# Nanobody substitutions at an arsenate reductase interface

The starting design is a 119-residue nanobody (VHH) modelled against arsenate reductase (glutaredoxin) from unclassified Flavobacteriaceae.

Starting design: EVQLVESGGGLVQPGGSLRLSCAASGRTDSIARMGWFRQAPGQEREFVALISWYYGTTDYSDSAKGRFTISRDNAKNTVYLQMNSLKPEDTGVYFCAARDKYNVALWYWGQGTQVTVSS

Target: MMSLTLYHNPRCRKSREAVQYLEENNLSFEIVKYLEHPFDKNTLSDVLKKIDRKPSEILRKNEVLWKNQYASKNLSENKILELLVNEPKLIERPIVTAANKGVLARPIENLIDFLK

Structure prediction before any mutation:
Amino acid sequence: MMSLTLYHNPRCRKSREAVQYLEENNLSFEIVKYLEHPFDKNTLSDVLKKIDRKPSEILRKNEVLWKNQYASKNLSENKILELLVNEPKLIERPIVTAANKGVLARPIENLIDFLK
Amino acid sequence: EVQLVESGGGLVQPGGSLRLSCAASGRTDSIARMGWFRQAPGQEREFVALISWYYGTTDYSDSAKGRFTISRDNAKNTVYLQMNSLKPEDTGVYFCAARDKYNVALWYWGQGTQVTVSS
């Protein structure tokens, strides 16, 4: 049985679309609201490896916090990882993982194809 | 678009070794994983080995474990498959493959290189 985890922000339309897709297809999954139950450095790093993304590649660069405080600082990937752990609203979503793989479900077609 | 060009195939005796190379060009920053599949006549393509482009983590089929080693040189956009202790069962066309990080259904394929293990 594939154990799925969805890293969810209920205020995000694409995150809600992912929940709806999993429910409509009767798939079993765990929801983690990562703004309420944040990643630590190890758990975020594990998710990044599953989805094959660098920290900078899941960074929400349109956020005012990023633009105002960090965009000009030319941070290393390790520093961006630390930033995402400390400021989880900067993490792009939704993310769906299984045991050894995962996807950033943006667009939703990535989730559909991941589950085939 | 990513283009993949394989080299290093050939004829080798059982117990021998070959090293395959696959060079990637084009939009290589979009590659999530890269590696090798193989296809014997009358068979479906089967997974051999993959390596994560950024993280370097490796994954091997059961038949490859212990005999094959995948590695990468990101400066050259190239992956290598070192194949040791080759058996007749390893005969087939070896395809370089790369999976897109942004569209998970999107795989790029090379043309294939023939590996023949025979006395």

All structures and binding effects here are inferred by computation, not measured. Residues are numbered sequentially along each chain.

All three binder CDRs meet the target. In CDR1, A32 and R33 sit against target D52. In CDR2, Y54 and Y55 cover target L48, K49, R53 and K54. CDR3 forms salt bridges with target D52 and E57 and also reaches target R53, V103, N110 and D113. Each mutant is built on and compared with the template, the best design so far.

## 1. Y54S + Y55F

Both substitutions are in CDR2. Y54 rests on target K54, while Y55 lies against target L48, K49 and R53 and hydrogen-bonds to the R53 backbone.

Predicted affinity is far lower, and no reliable pose emerges. Losing the ring at 54, the hydroxyl at 55, or both may be responsible.

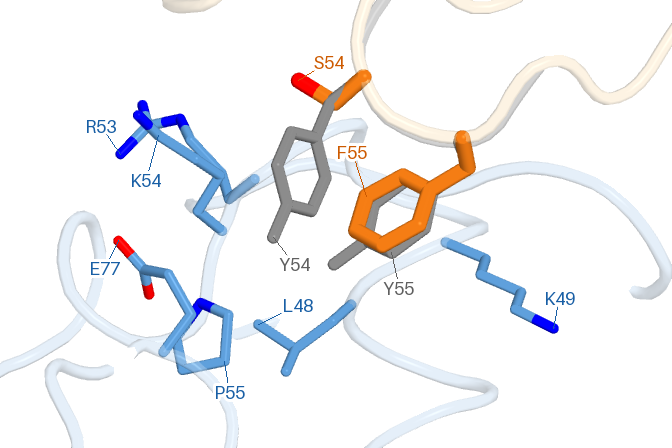
Y54S + Y55F laid onto the template's pose near target L48, K49, R53 and K54, with old side chains gray, new ones orange and target residues blue. Each close-up shows one of several predicted models, with close polar atoms joined by dashes; the description keeps to bonds found in a majority of the models.

## 2. A32G

In CDR1, A32 presses against target D52. Glycine removes its methyl group.

The mutant scores above the starting design and becomes the template. G32 only grazes D52. The extra room or backbone freedom may help neighbouring binder R33 settle against that aspartate, though the contacts alone do not explain the gain.

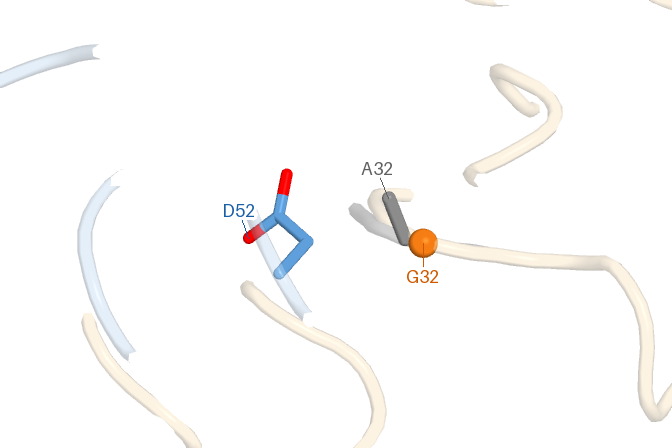
A32G beside target D52.

## 3. R33L + A105W

R33 in CDR1 lies against target D52 and forms a salt bridge with it. A105 in CDR3 contacts target D113.

This is a much poorer predicted binder, with no dependable placement on the target. Leucine cannot pair with a carboxylate, and tryptophan may be too bulky beside D113, but the two effects cannot be separated.

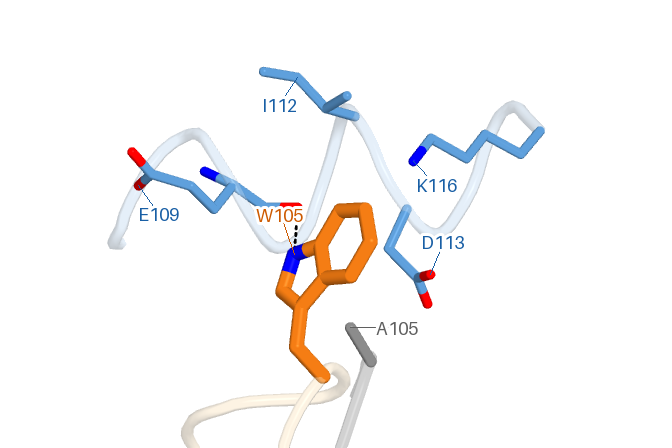
A105W near target E109, I112, D113 and K116.

## 4. Y102F

Y102 in CDR3 leans on target R53, and its backbone hydrogen-bonds to target N110. Phenylalanine lacks only the hydroxyl.

Predicted affinity is higher, so Y102F joins A32G in the template. F102 keeps both interactions and adds contact with target E57. Without a hydroxyl to accommodate, the ring probably fits more closely along the aliphatic parts of R53 and E57.

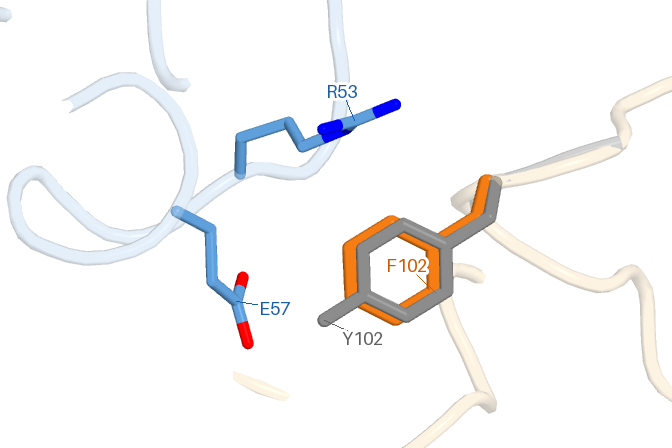
Y102F with target R53 and E57.

## 5. Y55T

Threonine replaces the CDR2 tyrosine that spans target L48, K49 and R53 and bonds to the R53 backbone.

The mutant scores far below the template, and its binding geometry is uncertain. Threonine also carries a hydroxyl, but is probably too short to reach the same backbone or cover the surface under the ring.

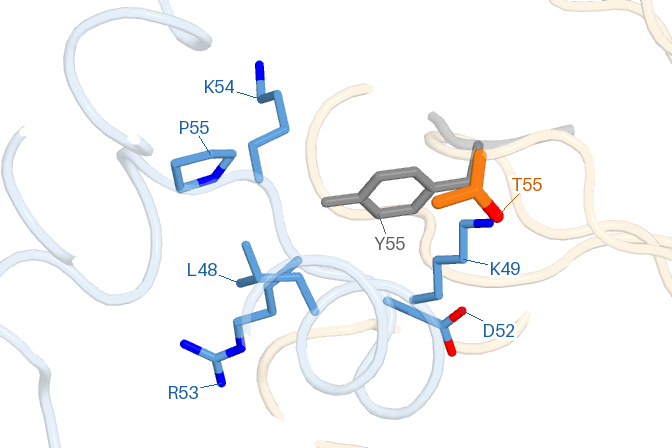
Y55T among target L48, K49, D52 and R53.

## 6. R99E

R99 in CDR3 forms a salt bridge with target D52. Glutamate reverses its charge.

Predicted affinity is much lower, and the nanobody cannot be placed with confidence. The likely cause is that attraction to D52 turns into repulsion between two carboxylates.

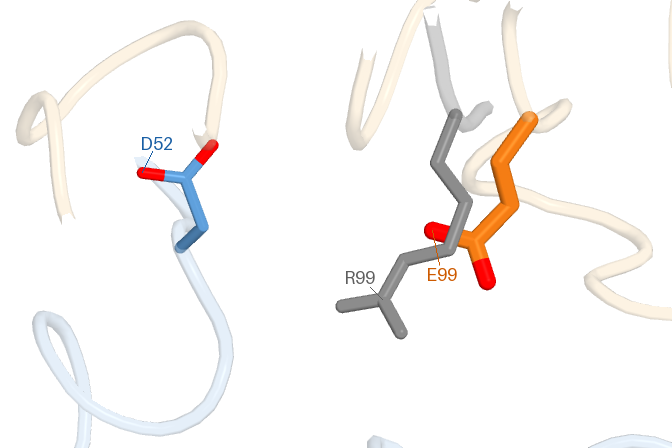
R99E next to target D52.

## 7. Y55E + F102Y

Y55, which contacts target L48, K49 and R53, becomes acidic. F102, which lies on target R53 and E57, reverts to tyrosine.

The result is a far poorer predicted binder without a well-defined pose. The reversion undoes an earlier gain, but tyrosine at 102 allows a pose in the starting design. Exchanging the ring at 55 for a charge is therefore plausibly the larger problem, although it is not tested alone.

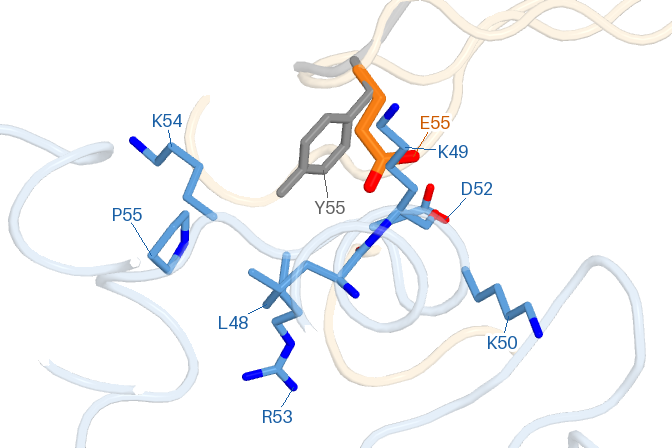
Y55E laid onto the template's pose, near target L48, K49, D52 and R53.

## 8. N103P

N103 in CDR3 makes only glancing contact with target N110. Proline restricts the backbone at this position.

This mutant scores far below the template. P103 brushes target R106, P107 and N110, and contacts shift around it. Binder R99 switches its salt bridge from target D52 to D113, K101 packs against target R53 instead of E57, and F102 loses its backbone bond to N110. Proline appears to reshape the loop, showing how a residue with little direct contact can still matter.

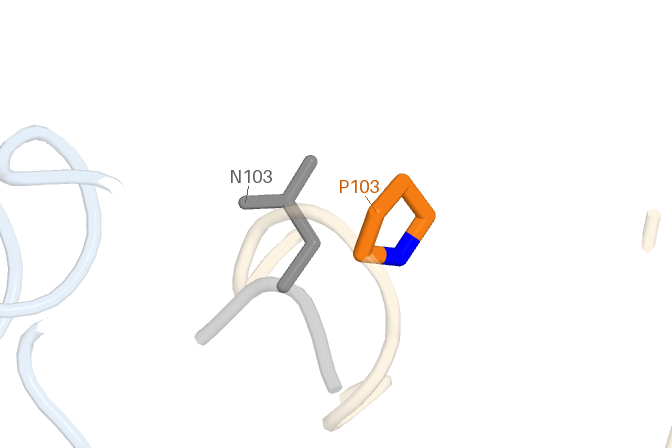
N103P, with the old binder laid onto the new pose and no target residue close enough to draw.

## 9. F102V

The F102 ring lies across target R53 and E57. Valine is also hydrophobic, but shorter and branched.

Predicted affinity is lower. V102 keeps the backbone bond to target N110 but loses the packing against R53 and E57, and binder V104 loses its packing against target V103 and D113. Hydrophobicity seems insufficient without the ring's reach.

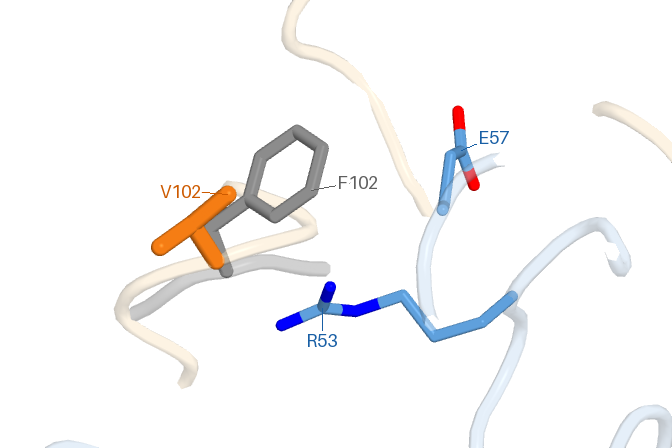
F102V beside target R53 and E57.

## 10. N103R + A105G

Two CDR3 residues change: N103, which skims target N110, and A105, which rests on target D113.

The pair gives a better predicted binder, and both substitutions enter the template. R103 lies against target P107, while G105 scarcely meets D113. Binder V104 also loses its packing against D113, and binder K101 comes near the like-charged target K54. The new P107 contact or glycine's flexibility may outweigh these apparent costs, but neither substitution can be credited alone.

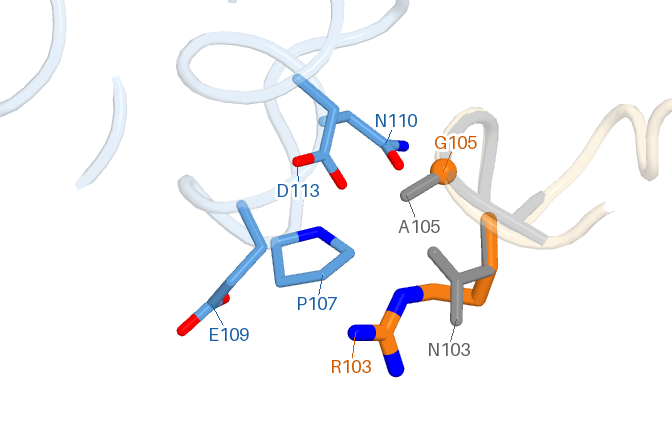
N103R + A105G with target P107, E109, N110 and D113.

## 11. F102T

A small polar side chain takes the place of the ring that contacts target R53 and E57.

Predicted affinity is far lower than the template's. T102 still touches R53 and keeps the backbone bond to target N110, but no longer reaches E57. Threonine probably offers too little nonpolar surface to stand in for phenylalanine.

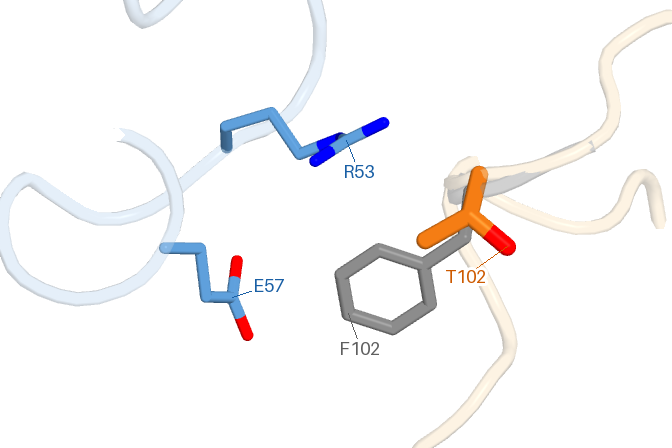
F102T near target R53 and E57.

## 12. V104I

V104 in CDR3 nestles against target V103 and N110, with a backbone hydrogen bond to N110. Isoleucine adds a carbon.

The mutant scores about level with the template, which keeps valine. I104 retains these interactions and extends to target D113 and F114. There seems to be room for a larger hydrophobic residue, but the added contacts bring no clear predicted benefit.

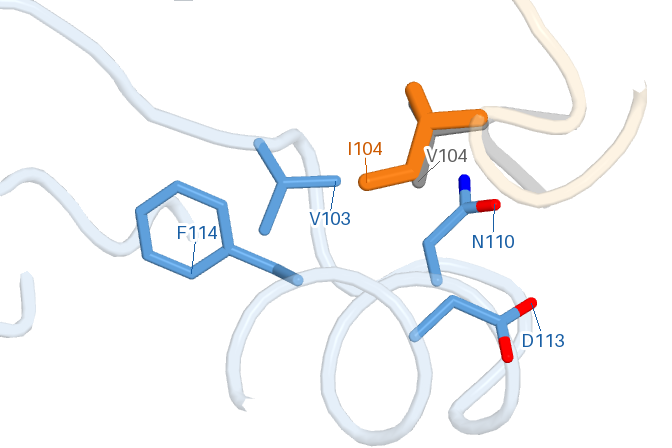
V104I among target V103, N110, D113 and F114.

## 13. Y55N

Asparagine puts a short amide where Y55 covers target L48, K49 and R53 and bonds to the R53 backbone.

This is a much poorer predicted binder. N55 contacts K49 and bonds to its backbone, but gives up L48 and R53. Although binder Y54 now touches R53, the new interactions apparently cannot replace the broad coverage of the ring at 55.

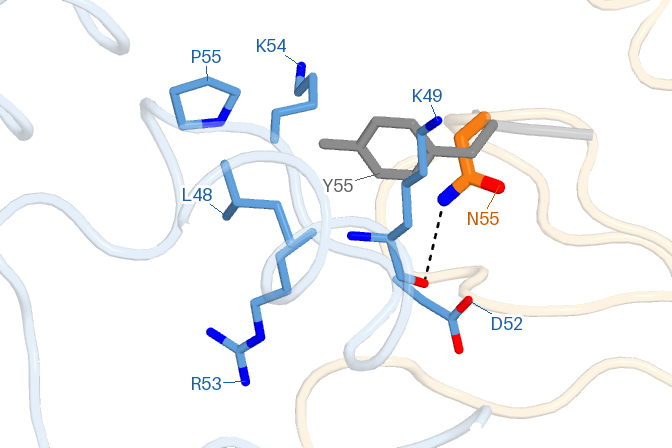
Y55N with target L48, K49 and R53.

## 14. R33Y

R33 both packs against target D52 and pairs with its charge. Tyrosine is large but neutral.

The mutant scores far below the template. Y33 still touches D52, but the salt bridge is gone, as is the one from binder R99. This suggests that D52 needs a positive partner at 33, and that bulk alone does not serve.

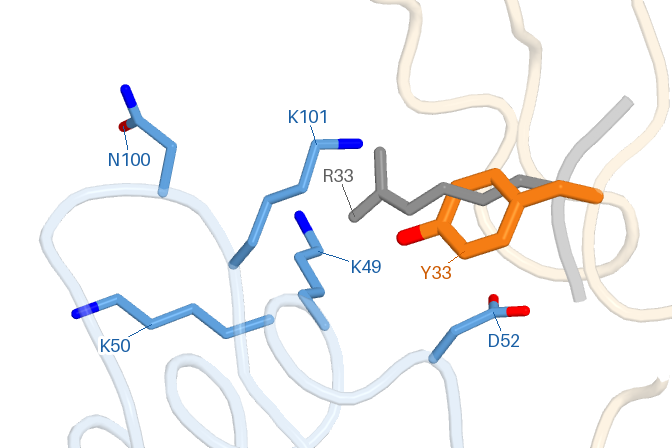
R33Y near target K49, K50 and D52.

## 15. R103W

R103 lies against target P107. Tryptophan exchanges its flexible, charged chain for a broad aromatic group.

Predicted affinity is much lower, and no trustworthy pose is found. The rigid indole may not fit where arginine can bend, and any attraction to nearby target E109 and D113 would be lost.

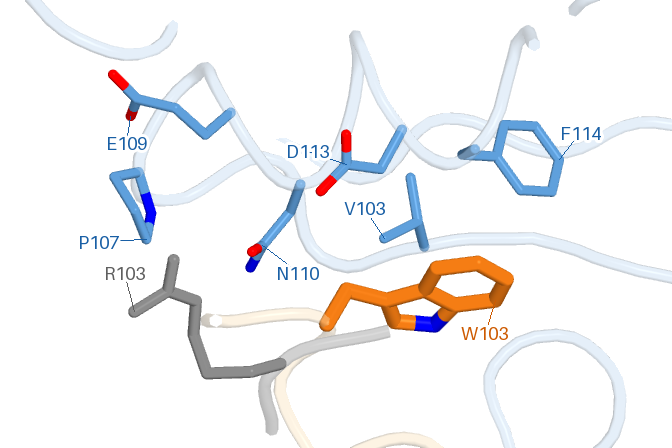
R103W among target P107, E109, N110 and D113.

## 16. F102Q + V104S

Two hydrophobic CDR3 residues become polar: F102, on target R53 and E57, and V104, on target V103 and N110.

The mutant is a far poorer predicted binder. Both backbone bonds to N110 survive, S104 adds a bond to the N110 backbone, and binder G105 gains one to target D113. However, both substituted positions lose their packing, and the extra hydrogen bonds apparently do not compensate.

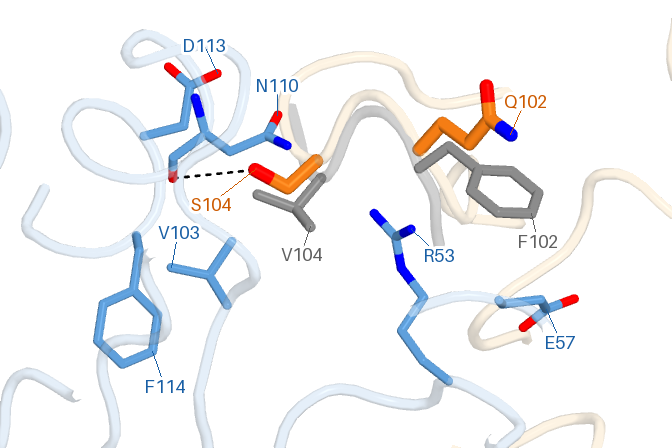
F102Q + V104S with target R53, E57, V103 and N110.

## The final design

The best design is mutant 10, which carries A32G + Y102F + N103R + A105G. It scores far above the starting design, and its interface is predicted with confidence.

Final sequence: EVQLVESGGGLVQPGGSLRLSCAASGRTDSIGRMGWFRQAPGQEREFVALISWYYGTTDYSDSAKGRFTISRDNAKNTVYLQMNSLKPEDTGVYFCAARDKFRVGLWYWGQGTQVTVSS

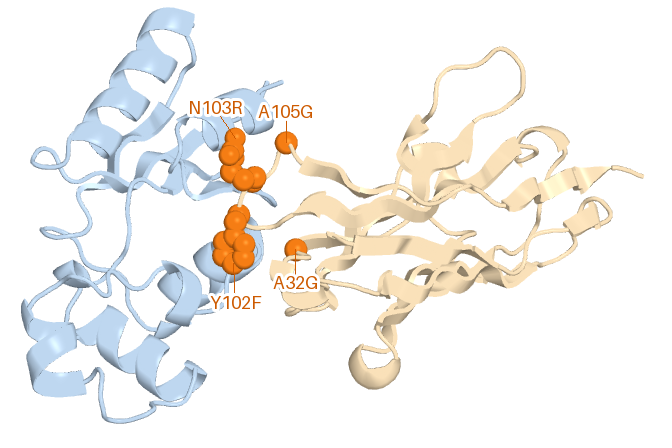
The whole final complex, with the target pale blue, the binder pale orange and side chains that differ from the start as orange spheres.

## What this target wants from a binder

The predictions favor arginines at binder positions 33 and 99, both paired with target D52, and tyrosine at 55, covering target L48, K49 and R53 and bonding to the R53 backbone. Binder Y54 rests on target K54 and binder K101 forms a salt bridge with target E57, though neither is varied alone.

In CDR3, they favor phenylalanine at 102 against target R53 and E57, and valine or isoleucine at 104 against target V103, with both backbones bonded to target N110. Glycine is preferred to alanine at 32, and arginine at 103 with glycine at 105 is favored as a pair.

They argue against removing or reversing the positive charges around target D52, replacing the rings at 55 or 102 with smaller side chains, placing proline or tryptophan at 103, and trading CDR3's hydrophobic packing for hydrogen bonds.